A β-sheet whose exposed face mixes leucines and tyrosines with charged side chains poses a chemical problem: a binder must cover the greasy parts without stranding polar groups away from water. Here that surface, with neighbouring loops and a helix, belongs to a zinc finger ZPR1-type domain-containing protein from a Candidatus Bathyarchaeota archaeon, and the binder is a nanobody. All structures and binding effects described here come from computation, and none from experiment.

Target: MIKADEPGKYLAIKGLKKILVKAKHIIYFCVFPSRGGLSLAESAGEASLGLCPLCRRGDLRLSHAEEDLPGYGRVLLLTYKCEACGYKANDLIPLESRQPASYKAKIESVEDLKVKVVRASSGFIEIPELGVEIKPGPASEGYITNVEGLLVRIEEAASTLKGEGEAKGNLKAFLERLERAMRGDEAFTVIVKDPFGSSALLSEAPGKVEKQLLSREEAERLRRELVGVALEYR

Starting nanobody: QVQLVESGGGLVQPRGSLRLSCAASGFTLRIVLESWYRQAPGKEREMVSTIIDIFNRINYSDSVKGRFTISRDNAKNTVYLHMNSLKPEDTAVYYCNAYAMGRLPWGQGTQVTVSS

Predicted starting complex, target first:
Amino acid sequence: MIKADEPGKYLAIKGLKKILVKAKHIIYFCVFPSRGGLSLAESAGEASLGLCPLCRRGDLRLSHAEEDLPGYGRVLLLTYKCEACGYKANDLIPLESRQPASYKAKIESVEDLKVKVVRASSGFIEIPELGVEIKPGPASEGYITNVEGLLVRIEEAASTLKGEGEAKGNLKAFLERLERAMRGDEAFTVIVKDPFGSSALLSEAPGKVEKQLLSREEAERLRRELVGVALEYR
Amino acid sequence: QVQLVESGGGLVQPRGSLRLSCAASGFTLRIVLESWYRQAPGKEREMVSTIIDIFNRINYSDSVKGRFTISRDNAKNTVYLHMNSLKPEDTAVYYCNAYAMGRLPWGQGTQVTVSS
């Protein structure tokens, strides 16, 4: 039986109703090392954070590791877990000062799918050509992946949707378009904005990622959206 | 409902001291990390000090090291910034920020003015 109060990501897809998406994926911490990528944690540990706010009966445990992420800086990787209800979520916190920013990358080839996506739980992601918006929700997660992995996360979220008639056709068309994008057969743009500066796009290819600092006004507007989402959670 | 409220700012003479407070309310989880930031007119917000409770680690920016002390009272869910040997360049709005199960919204900040 599915519980209505499960935490999830907030995902909006043009032509589909907004949904809460279960956040079952652990992003690529320490599990997918690469040359010049994440290394084994220098500092790692576990702590109790108190009573789980979701089930209110279990202990919410935090697993943490500190990493030096090439092209980004030092970061604290976090995994929350409650054994009583099975809640699990990931996040990341930069340990160095970062300014609010917007990042844009045009994905025009299979090679461009390797552009790295660092999303903190405060990160806003848009893919205009696909009609995709990912906004922070009450149980928003952080993750480190690449554009291909981001598309896989979107595909998995969209695949949990159900509908009949026109909505079912729109979903099928979206999933087919998404599969073409993952093959490199469709160009699109990934935009990442973060009012705390915690999210980024990274690439070793010169000029592939365009970074622009957010104005004070734009950063404040995004921060207010986070508060509004938190209020709606209740 | 979940919010951070800074207090304790004011006008002080050079070489004076102030203690800022940051009270967090509207949640019950242990805070993972808390920071003080400051923003002077015309400048970007910059980190001043960070306390990472789960590691018992404290960091300071070079500009305040030796003069400022960050501390936390877990019973009151409050973080303090004790500022000594204040200089005119410390004049700014001071903000706290905290992380628990996500980063909390910024508060309005508290003004610190060191006369020149």

Numbering is sequential along each chain and follows no antibody scheme. Each variant is compared with the parent sequence, the best design up to that point.

## Variant 1: R57→Y and L104→Y

In the binder's CDR2, R57 forms a salt bridge with target E66 but lies near target R74, a like charge. L104, in CDR3, has no stable partner. The predicted consequence of the pair is strengthened binding, and both enter the parent sequence.

The binder shifts position. Y57 lies against target L95 and hydrogen-bonds to its backbone, while Y104 meets target F196 and hydrogen-bonds to target S121 and the S122 backbone. Tyrosine's ring and hydroxyl plausibly suit such mixed surfaces, though neither replacement can be credited alone.

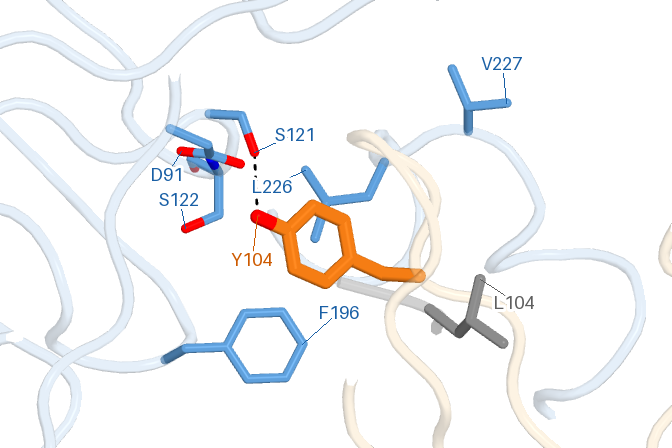
L104→Y near target S121, S122 and F196, with the old side chain gray, the new one orange and target residues blue. Dashes in these pictures mark polar contacts in a single prediction; the description keeps to bonds found in a majority of the models.

## Variant 2: Y99→H, G102→N and P105→A

In CDR3, Y99 rests on target L78, D91 and I93 and hydrogen-bonds to target Y80 and D91. G102 grazes target D91 and S121, and P105 grazes target V227 and G228. Per the model, binding moves neither up nor down appreciably, so the parent sequence stays.

In a shifted pose, H99 makes only faint contact and A105 none that lasts, but N102 hydrogen-bonds to the backbone of target S140. Gains and losses may cancel.

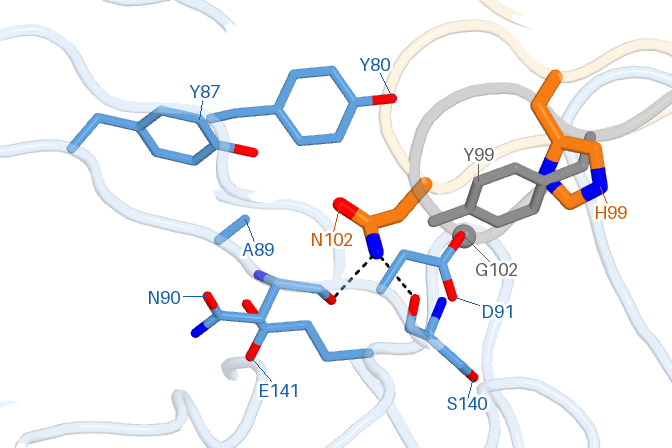
G102→N and Y99→H near target Y80, D91 and S140.

## Variant 3: G102→F

Binder G102, which has no side chain, only brushes target D91 and S121. For this variant, binding probably persists about unchanged, and the replacement is not kept.

F102 reaches target A230 and Y233, but binder Y104 loses its hydrogen bond to target S121, which may offset the added packing.

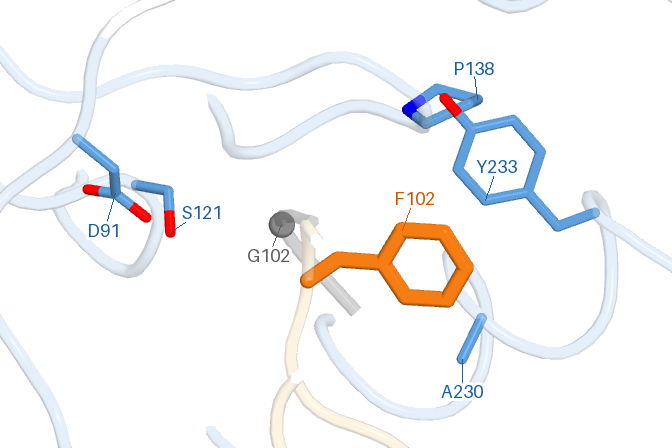
G102→F with target D91, S121, A230 and Y233.

## Variant 4: M101→F

CDR3 residue M101 sits against target P53, Y80 and Y87. With phenylalanine here, binding is expected to decrease relative to the parent sequence, which stands.

F101 keeps those partners and adds target L60, yet contacts elsewhere disappear, including binder Y37 with target F196. A rigid ring may fit less readily than flexible methionine.

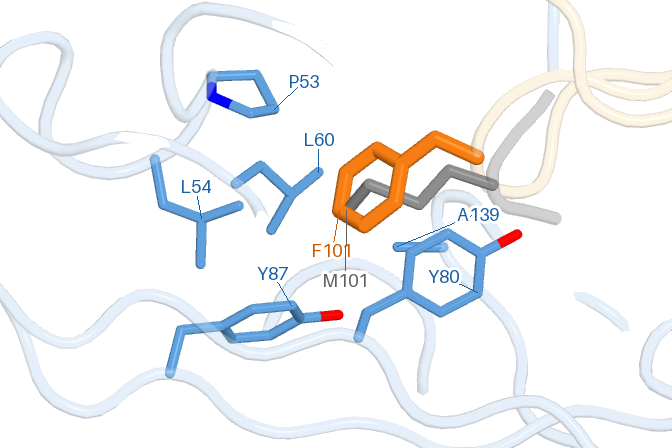
M101→F among target P53, L60, Y80 and Y87.

## Variant 5: R30→K

In CDR1, R30 leans on target L49, and their backbones share a hydrogen bond. The modelled consequence is weakened binding, and the parent sequence keeps arginine.

K30 preserves both interactions and the charge. Some distant contacts change, but nothing local explains the decline.

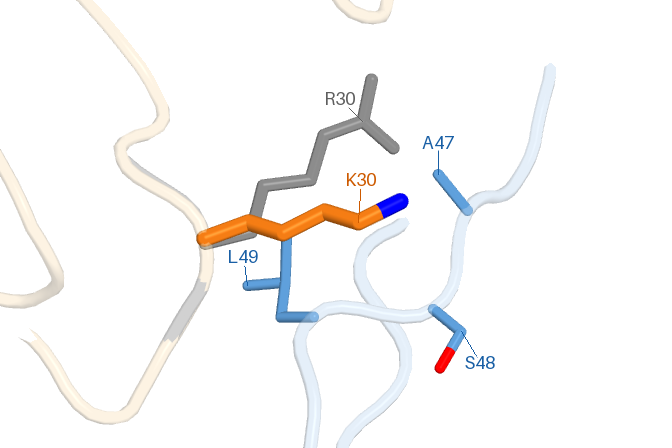
R30→K beside target A47, S48 and L49.

## Variant 6: F55→I

CDR2 residue F55 touches target S43, E66, L76 and L95. Per the model, binding moves sharply upward, and I55 joins the parent sequence.

Isoleucine settles against target H64 and L76, away from S43 and E66. A compact, branched hydrocarbon probably fits better here, perhaps also leaving the target's glutamate more open to water. As the only replacement, it accounts for the gain.

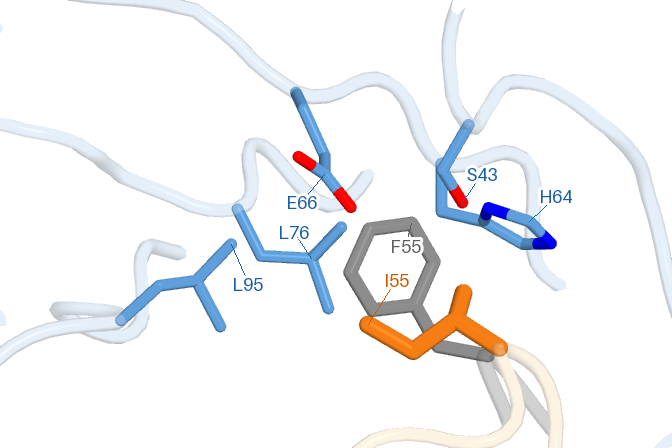
F55→I with target H64, E66, L76 and L95.

## Variant 7: R30→I and Y99→S

Binder R30 pairs with the backbone of target L49, while Y99 covers target L78 and I93 and hydrogen-bonds to Y80 and D91. Binding probably deteriorates severely, and both replacements are dropped.

I30 touches target L49 and L60 without the backbone bond, and S99 holds nothing steadily. Binder L29 also loses contacts. Two anchors vanish together, so their separate costs are unknown.

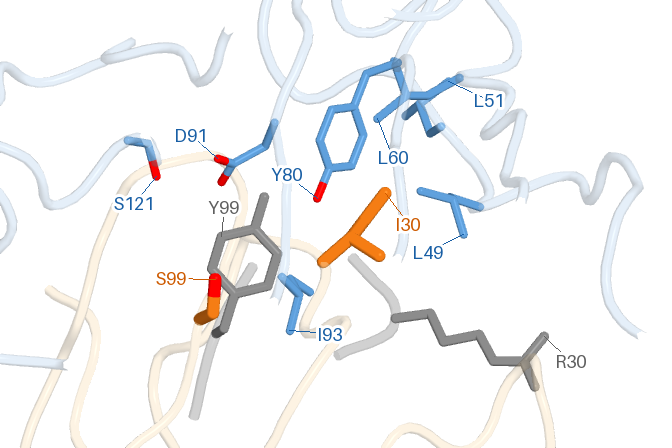
Y99→S and R30→I with target L49, L60, Y80 and D91.

## Variant 8: T28→I and V32→M

In CDR1, T28 skims target L49 and V32 rests on target L62. Binding is expected to fall below that of the parent sequence, which is retained.

I28 reaches target Y233, and M32 spreads across target L49, L62 and L78. However, binder M101 loses target P53 and a backbone hydrogen bond to target Y80. The extra bulk may displace CDR3.

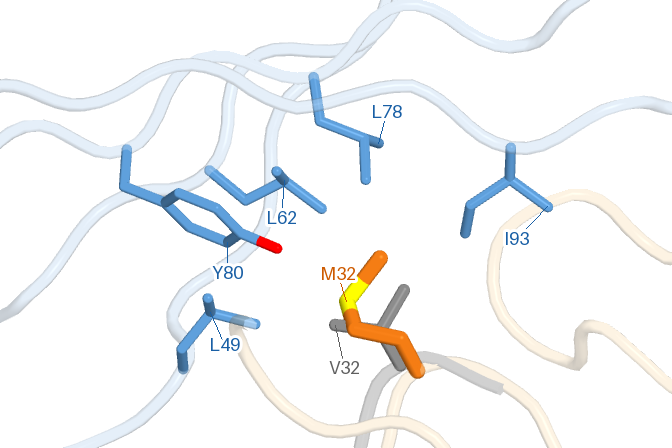
V32→M near target L49, L62 and L78.

## Variant 9: R30→S, Y57→R and Y99→Q

Binder R30 and Y57 hydrogen-bond to the backbones of target L49 and L95, respectively, and Y99 to target Y80 and D91. The predicted consequence is greatly weakened binding, so none is adopted.

R57 keeps the L95 interactions and regains the salt bridge with target E66. S30 and Q99, though, only graze target L49 and I93. As in variant 7, losing both anchors is the likely cause.

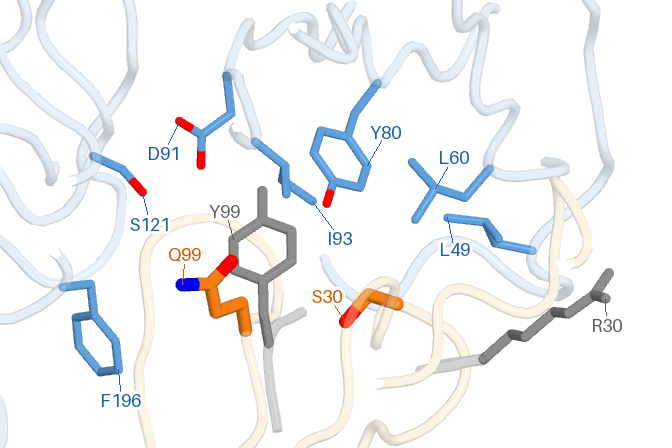
Y99→Q and R30→S with target L49, Y80, D91 and I93.

## Variant 10: L29→F, M101→F and G102→D

Binder L29 lies on target L49, G50, P53 and L60. M101 meets target P53, L60, Y80 and Y87, and G102 brushes target D91, S121 and S140. Per the model, binding moves downward, leaving the parent sequence in place.

F29 retains only target L49 and P53, F101 lacks methionine's backbone hydrogen bond to target Y80, and D102 finds little contact. The result agrees with variant 4, though any of the three could contribute.

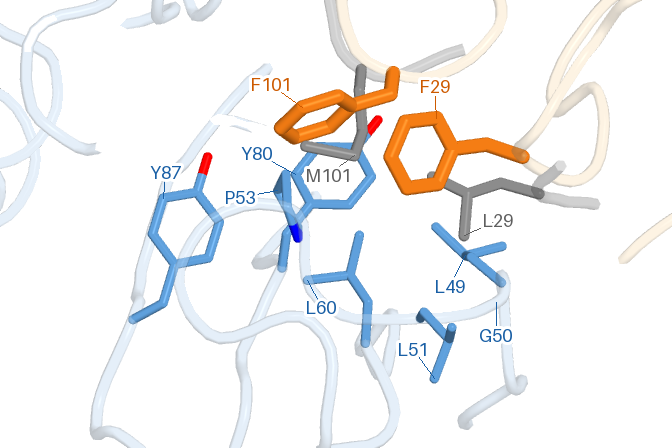
M101→F and L29→F near target L49, P53, L60 and Y80.

## Variant 11: R30→K, L33→K and G102→F

In CDR1, R30 engages target L49 and L33 touches target I93, while CDR3's G102 makes only glancing contacts. Binding probably improves, and all three pass into the parent sequence.

Both lysines keep their predecessors' partners. F102 now nestles among target Y80, A89, D91, S121, P138 and E141, and framework E44 gains a salt bridge with target R223. The ring's new seat is a tempting explanation, but on an earlier parent sequence F102 alone was predicted to be neutral and K30 alone harmful. The benefit seems to depend on context.

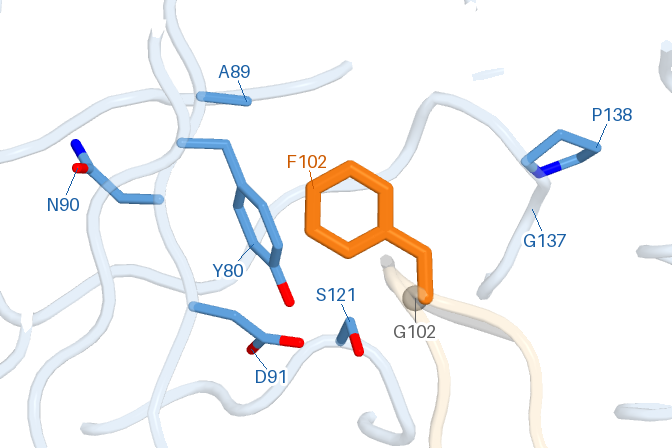
G102→F among target Y80, A89, D91, S121 and P138.

## Variant 12: V32→I and Y57→S

Binder V32 contacts target L62, and Y57 both packs against and hydrogen-bonds to target L95. Binding is expected to stay roughly level, and the parent sequence is unchanged.

I32 adds target Y80, while S57 loses steady contact. Either the two compensate or Y57 matters less than its contacts suggest.

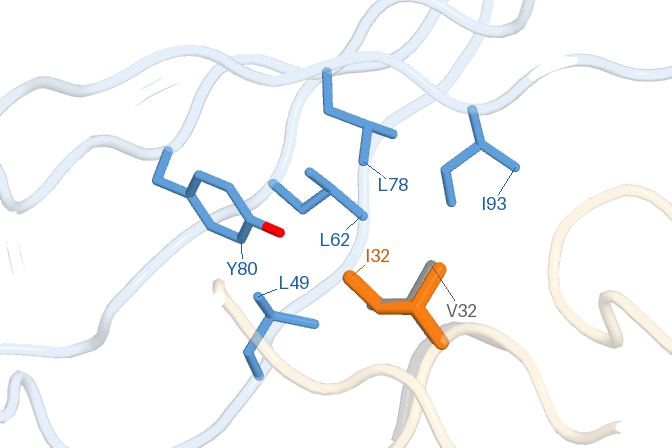
V32→I near target L62, L78 and Y80.

## Variant 13: T28→H, I54→S and N97→W

Binder T28 skims target L49, G50 and L51. I54, in CDR2, leans on target H64, and N97, in CDR3, on target F196. The computed consequence is much weaker binding, and the variant is set aside.

H28 only brushes target L49 and R234, W97 finds no additional partner, and S54 loses contact. The salt bridge from binder E44 to target R223 also breaks. Lost hydrophobic packing at 54 is one possible cause.

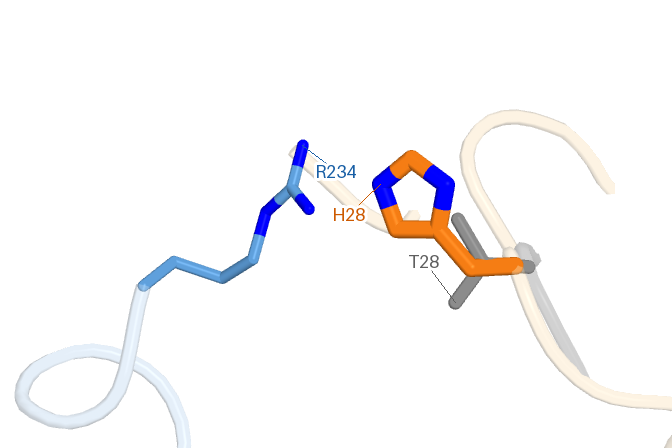
T28→H beside target R234.

## Variant 14: I54→H and Y104→N

Binder I54 touches target H64. Y104 lies against target S121, S122, F196 and L226, hydrogen-bonding to S121. Per the model, binding moves steeply downward, and the parent sequence remains.

H54 switches to target L62, N104 retains only target F196, and binder E44 again loses its salt bridge. Asparagine is probably too short to stand in for tyrosine, although histidine may share the blame.

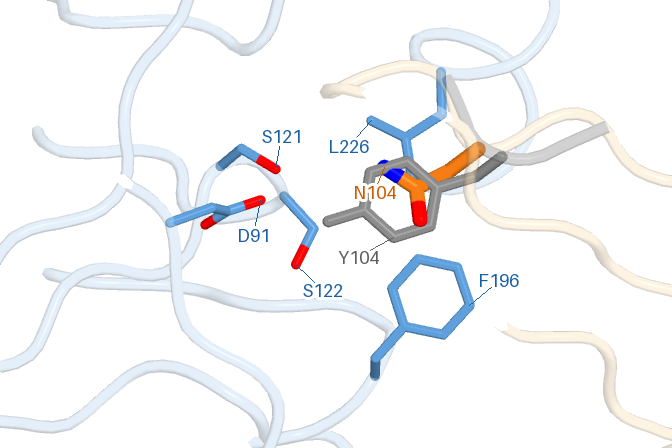
Y104→N with target S121, S122, F196 and L226.

## What the target wants

The best design is variant 11, with a confidently modelled interface and predicted binding far above that of the start. It carries R30→K, L33→K, F55→I, R57→Y, G102→F and L104→Y.

Final nanobody: QVQLVESGGGLVQPRGSLRLSCAASGFTLKIVKESWYRQAPGKEREMVSTIIDIINYINYSDSVKGRFTISRDNAKNTVYLHMNSLKPEDTAVYYCNAYAMFRYPWGQGTQVTVSS

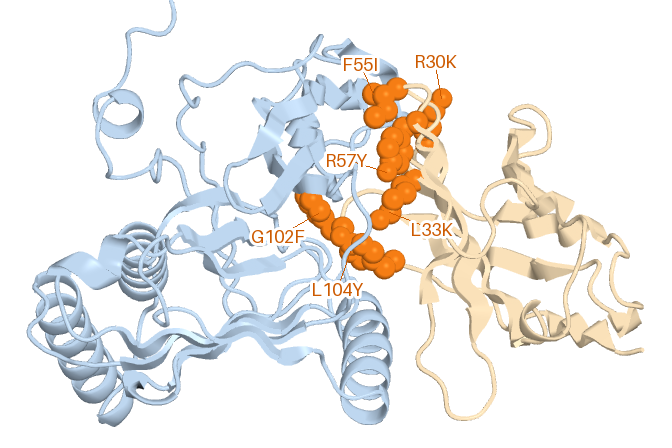
The final complex, with the target pale blue, the binder pale orange and side chains that differ from the start as orange spheres.

The predictions favor aliphatic binder side chains along the sheet: L29 and V32 on the target's leucines, I54 and I55 around target H64, and flexible M101 by target P53 and Y87. The single replacements at 55 and 101 give the clearest evidence, and both argue against phenylalanine there.

On mixed surfaces, the predictions favor rings: binder Y99 reaching target Y80 and D91, Y104 spanning target S121 and F196, and, in the right context, F102 beside target A89 and P138. Y57 appears more negotiable. At 30, arginine or lysine preserves the backbone pairing with target L49.

The combinations to avoid are those that shrink 30 and 99 together, or make 54 polar alongside changes at 97 or 104. Added bulk also deserves caution, since a side chain can gain neighbours while predicted binding falls.